# Side-chain swaps in a minibinder for CDP-paratose 2-epimerase

The target is a bacterial CDP-paratose 2-epimerase.

Target sequence: MRAHAHIERPLGEVFDFFADATNLERITPPSLEFSIVTPAPIEMRTGTQIDYRLKLNGIPFRWRTEITEWNPPPEADNQRENASFTDVQIKGPYHTWVHKHQFAAIVDEYAGTSFTTHMIDEVQYRLPLWPFGAPALPLVKRELRRIFVYRMRALSEAFP

Starting binder sequence: GKRRIRLIFFARFPKEGGYMPASIYFDFVIDEDEDLEEVKKRDHEFAKKDGDFEIIKVEAIVLN

Folding the sequences together gives this model.
Amino acid sequence: MRAHAHIERPLGEVFDFFADATNLERITPPSLEFSIVTPAPIEMRTGTQIDYRLKLNGIPFRWRTEITEWNPPPEADNQRENASFTDVQIKGPYHTWVHKHQFAAIVDEYAGTSFTTHMIDEVQYRLPLWPFGAPALPLVKRELRRIFVYRMRALSEAFP
Amino acid sequence: GKRRIRLIFFARFPKEGGYMPASIYFDFVIDEDEDLEEVKKRDHEFAKKDGDFEIIKVEAIVLN
């Protein structure tokens, strides 16, 4: 699964929103009853683990992720107009979950300043064979689409 | 056989003073003889039920 959005904000502003882990609750559908269990403040860096609680179709799960890649926008190196981070499931409802977040400044060479960020979310996931397997994959794809549609709407409201 | 396809939803989300453009895609494995235009139509109607957003168009790409 991959999602793209164009946010009319500078790269640093957009990245800082995602760098604050508590903002994840703001962009997650209320029906999941998603909450961060790890106490604030959370220092985001490679190796940071975050514990969550959520419900999928009313069934409660614990979810632990780890930041495996943390590439914030460098203030001292303005030649790179990119940022990214990756979180992976350590323990949770999936067999495999890898979520890559990529951010690129859209540079208009005539304007000289970027006011738009191209955001790319990429999720590589695999279901556990027990108790689900391949027959549940269409339902999980539909649920992921619903979650990411909500996320995009929440972002459009967070960045007016 | 089978073929891999990518269904791409081009959408926009309302915000103050305009819209935020977005796109979301998923990869599927379908039967080789399945009508690609019917797959697009079916999934488009299904996606309309997933949330409050405006679908601009749906595109399908054959992946191999």

Every structure and outcome here comes from computational prediction, with nothing measured at the bench.

## Asp50Ala

Problem: Each variant is compared with the reference, the best design so far, which at first is the starting binder. What happens when Asp50, in the binder's helix, becomes alanine?

Solution: Predicted affinity falls. Asp50 forms a salt bridge with the target's Arg145 and rests against its Arg146. Alanine has no charge to offer these arginines, a plausible cause, although the variant cannot be placed reliably on the target. Asp50 stays.

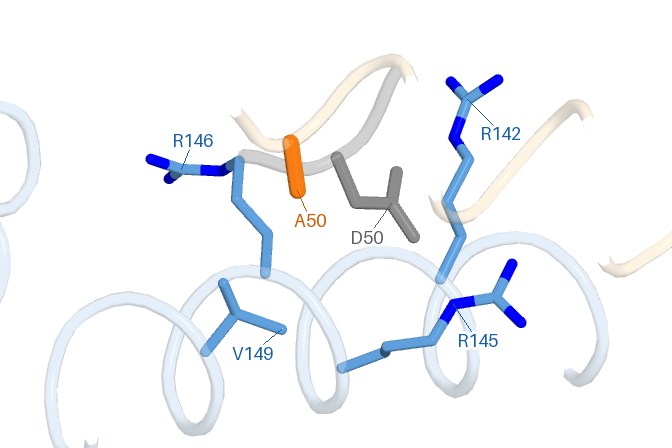
Asp50Ala overlaid on the reference pose, with the old side chain in gray, the new one in orange, and target Arg142, Arg145, Arg146 and Val149 in blue. Throughout, dashed lines are the polar contacts of just the one model drawn; the description keeps to bonds found in a majority of the models.

## Asp43Phe

Problem: What does phenylalanine do in place of Asp43, in the same helix?

Solution: Predicted affinity drops sharply, and the swap is rejected. Asp43 also pairs with target Arg145, which a bulky, neutral ring cannot do. The variant's binding pose is uncertain, so lost charge and added bulk remain equally possible explanations.

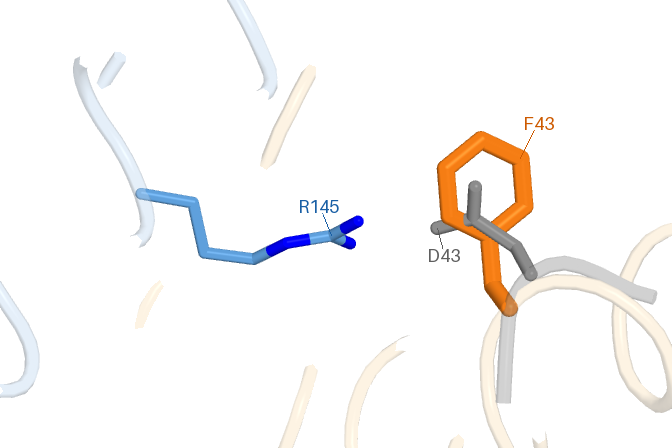
Asp43Phe overlaid on the reference pose, beside target Arg145.

## Phe46Ser

Problem: How does the binder respond when helix residue Phe46 becomes serine?

Solution: Predicted affinity rises, making this variant the reference. Phe46 lies against target Arg142, whereas Ser46 hydrogen-bonds to target Arg145. A small polar group seems to suit this charged surface, enough to outweigh losses elsewhere: binder Ile24 leaves target Ala3, and binder Phe26 and Asp27 lose contacts with target Lys141.

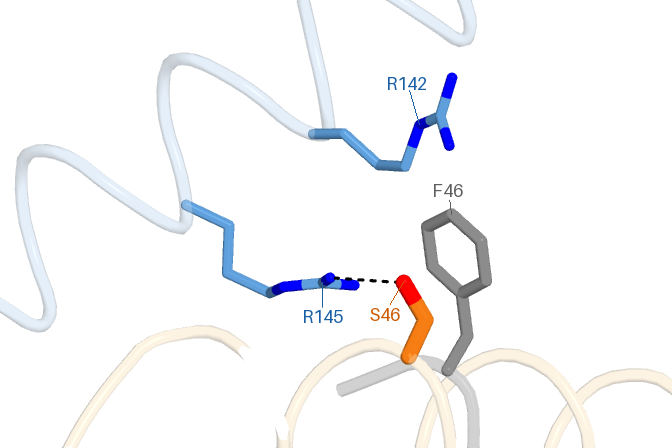
Phe46Ser with target Arg142 and Arg145.

## Asp50Glu

Problem: What if binder position 50 keeps its charge but grows by one carbon?

Solution: The variant has lower predicted affinity, so aspartate remains. On the target side, Glu50 preserves the salt bridge to Arg145 and the contact with Arg146, but misses Val149, which Asp50 touches in the current reference. Side-chain length apparently matters alongside charge.

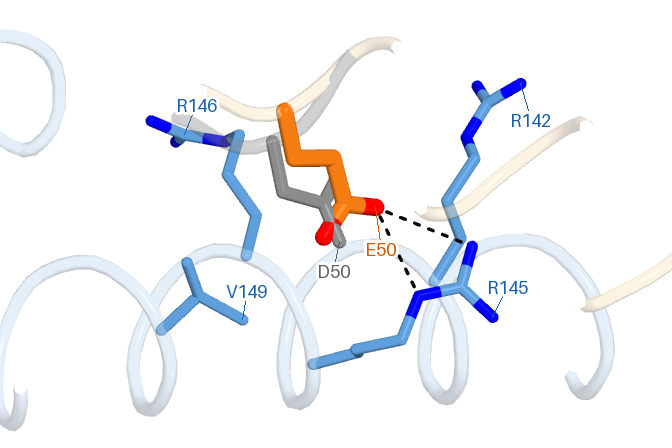
Asp50Glu with target Arg142, Arg145, Arg146 and Val149.

## Pro21Tyr

Problem: Pro21 sits in the binder's second strand. What follows from making it tyrosine?

Solution: Predicted affinity is essentially unchanged, and Pro21 is retained. Both residues make a backbone-to-backbone hydrogen bond with target His6, which probably explains why such different side chains are tolerated. Shifts elsewhere, including new contacts from binder Phe26 and Asp43 to target Lys141, bring no net benefit.

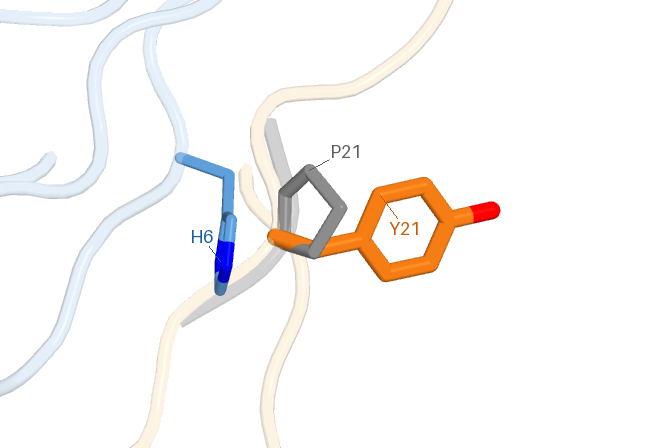
Pro21Tyr with target His6.

## Phe13Gln

Problem: How does polar glutamine compare with Phe13 in the binder's first strand?

Solution: The two are about level in predicted affinity, so the reference stands. Phe13 nestles against Val149, Met152 and Arg153 on a target helix, while Gln13 makes no lasting contact. The binder also adopts a different pose, however, so this result does not show that the ring is dispensable in the original arrangement.

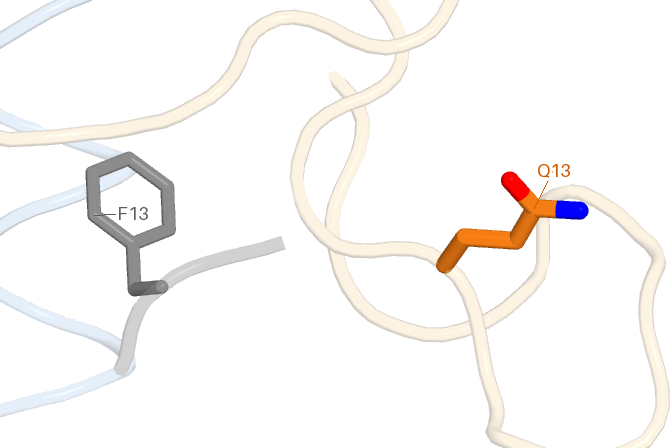
Phe13Gln, with the reference binder overlaid on the variant's pose.

## Asp50Ser

Problem: Back in the binder's helix, what does serine do at position 50?

Solution: It lowers predicted affinity and is not kept. Aspartate's contacts with target Arg145, Arg146 and Val149 all disappear, suggesting that a short, neutral hydroxyl cannot stand in for the carboxylate. Extra packing by binder Lys15, Pro21 and Ile24 does not make up the difference.

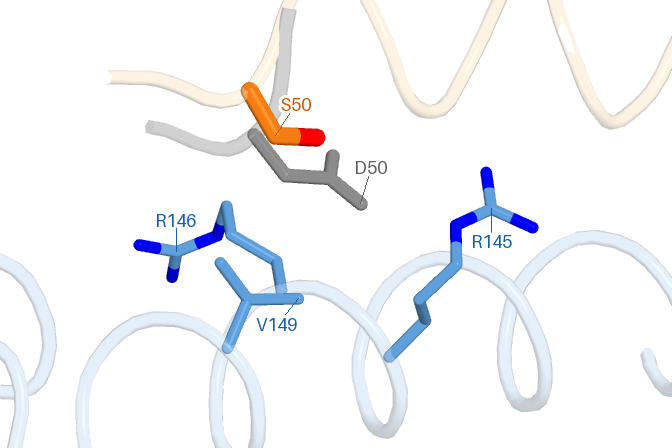
Asp50Ser with target Arg145, Arg146 and Val149.

## Asp50Met

Problem: And what about flexible, hydrophobic methionine at the same position?

Solution: Predicted affinity falls again, leaving Asp50 in place. Met50 touches target Arg145, Arg146 and Val149 but cannot form a salt bridge. Binder Asp43 picks up one with Arg145, while binder Ser46 loses a hydrogen bond to that arginine and Ala47 loses its packing there. Together, the swaps at position 50 suggest a need for both negative charge and compact shape.

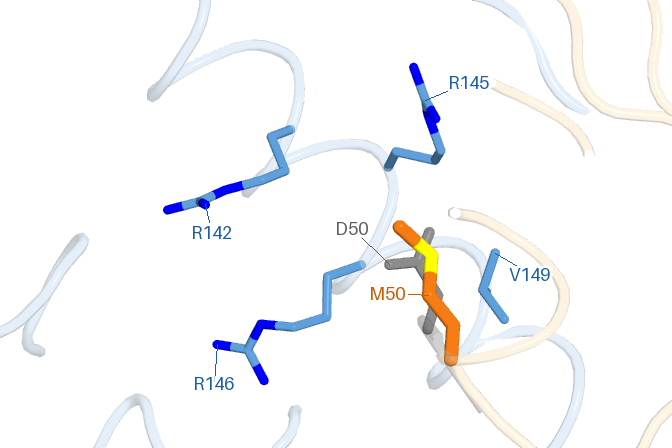
Asp50Met with target Arg142, Arg145, Arg146 and Val149.

## Pro14Phe

Problem: What is the effect of replacing Pro14, at the end of the binder's first strand, with phenylalanine?

Solution: The swap costs predicted affinity and is dropped. The backbone of Pro14 hydrogen-bonds to target Ser156, whereas Phe14 only grazes that residue. Losing this bond may be the cause, and a new salt bridge between binder Asp43 and target Lys141 does not compensate.

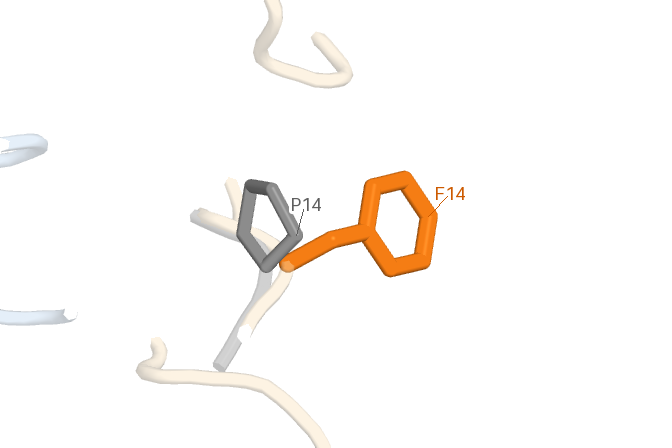
The binder around the Pro14Phe swap.

## Phe26Gln

Problem: What happens when Phe26, in the binder's second strand, becomes glutamine?

Solution: Predicted affinity goes up, and Gln26 joins Ser46 in the reference. Like the ring it replaces, glutamine lies against target Met1 and Arg145, but it adds hydrogen bonds to Arg145 and to the backbone of target Lys141. Binder Asp27 also regains its backbone hydrogen bond to Lys141. The amide probably helps by engaging polar groups that phenylalanine cannot.

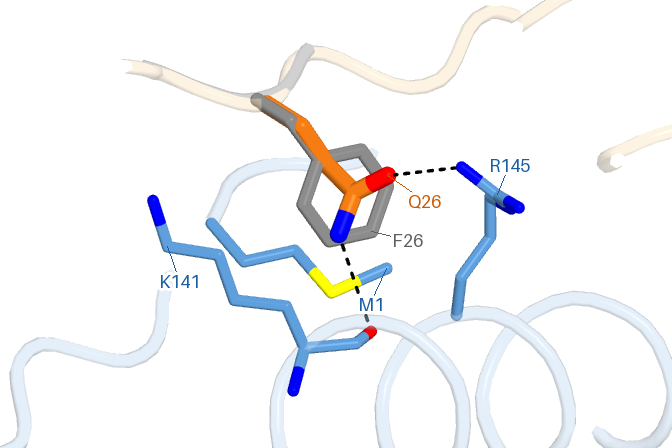
Phe26Gln with target Met1, Lys141 and Arg145.

## Phe9Leu

Problem: How does leucine fare in place of Phe9, in the binder's first strand?

Solution: Predicted affinity rises, and Leu9 is carried forward. Either residue merely brushes target Arg145, so direct contact explains little. Elsewhere, binder Ile24 settles against target Arg145, Phe148 and Val149, while binder Gln26 and Ala47 give up contacts with Arg145. The smaller leucine may let Ile24 fit more closely against the target helix.

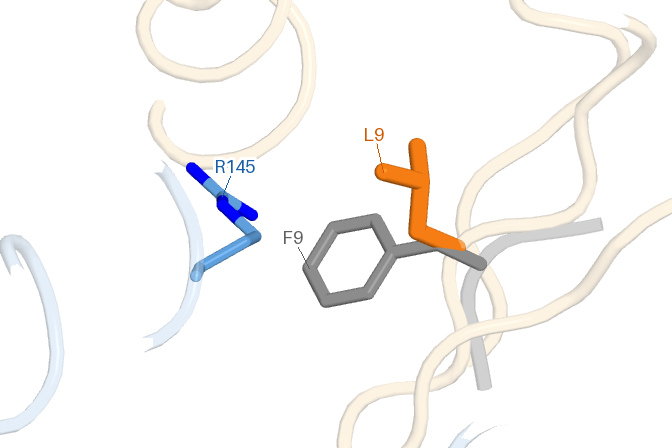
Phe9Leu with target Arg145.

## Pro14Lys

Problem: What does a long, positively charged lysine do at binder position 14?

Solution: Predicted affinity holds steady, and the reference keeps proline. Lys14 lacks the contact that Pro14 now has with target Arg153, but preserves the backbone hydrogen bond to target Ser156. Set beside Pro14Phe, this points to that bond as the more important feature.

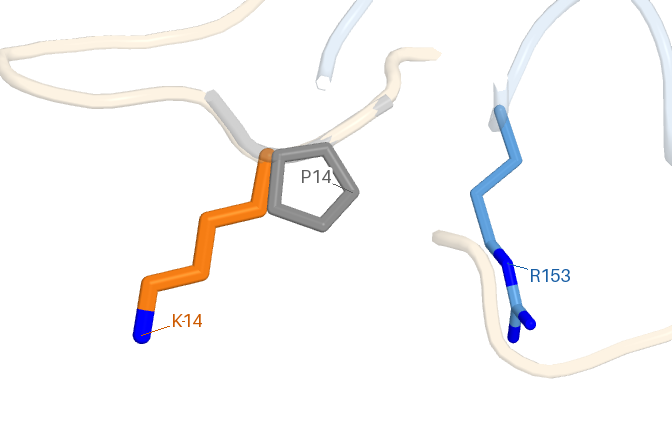
Pro14Lys with target Arg153.

## Glu16Asp

Problem: What comes of shortening the binder's loop residue Glu16 to aspartate?

Solution: There is no appreciable change in predicted affinity, so Glu16 stays. Both acids rest against target Pro160, a contact that seems indifferent to the difference in reach.

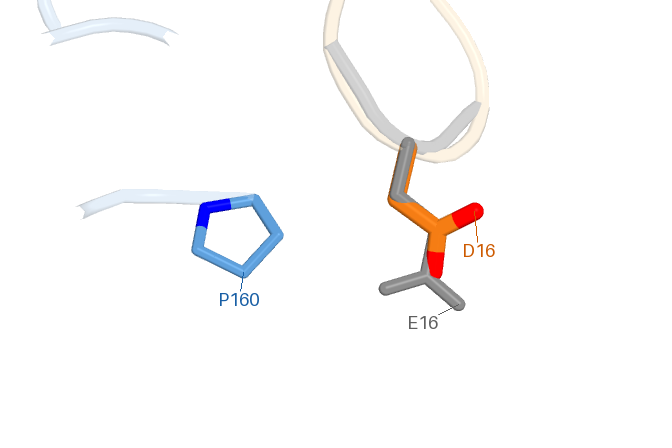
Glu16Asp with target Pro160.

## Ala47Val

Problem: How does branched valine compare with Ala47 in the binder's helix?

Solution: Predicted affinity comes out about the same, and the swap is not adopted. Ala47 scarcely reaches target Arg145, while Val47 presses against it and target Val149. Around that arginine, binder Gln26 recovers its contacts, but Ile24 loses packing and Ser46 loses a hydrogen bond. The gains and losses plausibly cancel.

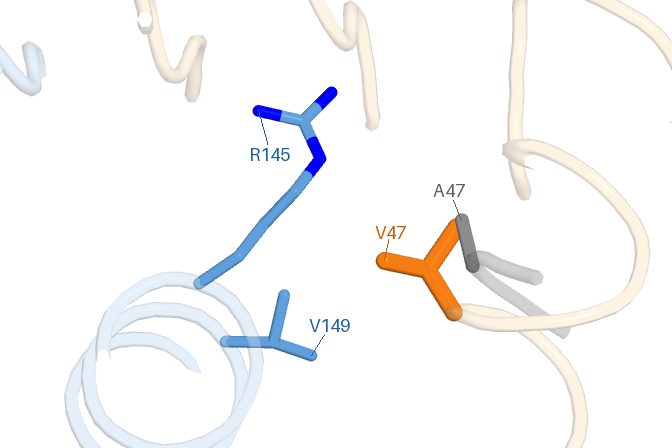
Ala47Val with target Arg145 and Val149.

## Leu9Gly

Problem: What if binder position 9 becomes glycine?

Solution: Predicted affinity declines, so Leu9 remains. Glycine has no persistent contact with the target, and binder Ile24 comes away from target Arg145. With leucine ahead of both phenylalanine and glycine, a medium-sized side chain may best support Ile24. Glycine also tends to destabilize strands.

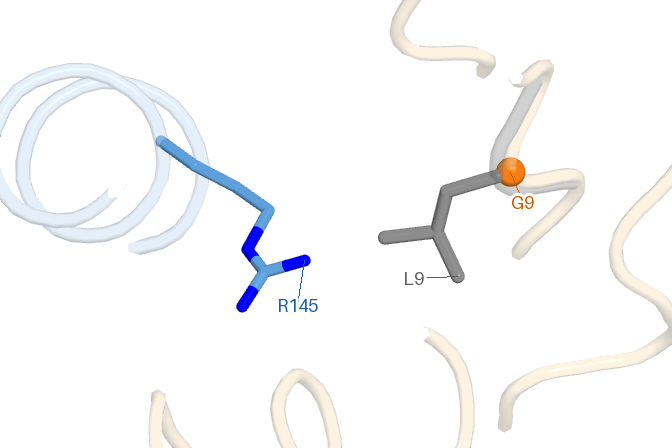
Leu9Gly with target Arg145.

## Glu32Ala

Problem: What happens when Glu32, in a binder loop, becomes alanine?

Solution: Predicted affinity stays level, and the reference is unchanged. Neither residue makes a consistent contact with the target, as fits a position outside the interface.

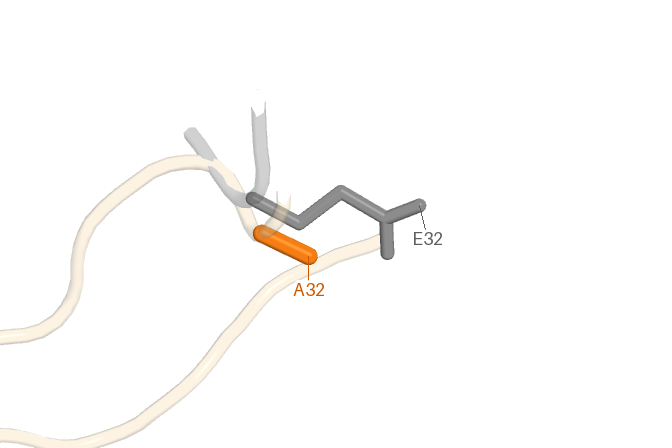
The binder around the Glu32Ala swap.

## The final design: Phe9Leu/Phe26Gln/Phe46Ser

The best design carries Phe9Leu/Phe26Gln/Phe46Ser, and its predicted affinity is far above that of the starting binder. Its interface is modelled with confidence.

Final binder sequence: GKRRIRLILFARFPKEGGYMPASIYQDFVIDEDEDLEEVKKRDHESAKKDGDFEIIKVEAIVLN

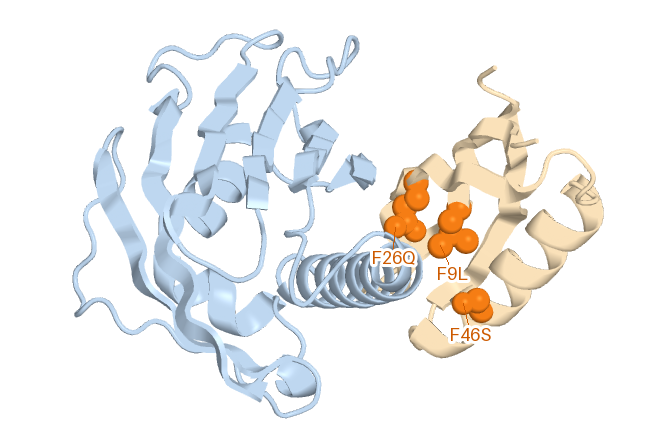
The whole final complex, with the target in pale blue, the binder in pale orange, and side chains that differ from the start as orange spheres.

## What this target wants from a binder

The predictions favor acidic and polar partners around target Arg145. The binder's helix supplies salt bridges from Asp43 and Asp50 and a hydrogen bond from Ser46. Nearby, binder Gln26 bonds to the backbone of target Lys141.

Along the binder's second strand, positions 21, 23 and 25 pair through their backbones with target His6, His4 and Arg2. Hydrophobic binder residues Phe13, Met20, Ile24 and Phe53 cover the target helix around Val149 and Met152, though the need for Phe13 is unresolved. Leucine is preferred at binder position 9, probably for indirect support. Binder position 14 does best with residues that preserve its backbone bond to target Ser156, as proline and lysine do.

The predictions argue against phenylalanine at binder positions 9, 14, 26, 43 and 46, glycine at 9, and every tested replacement for Asp50. Around the target's Arg145 in particular, they favor well-placed carboxylates and hydrogen-bonding groups over aromatic bulk.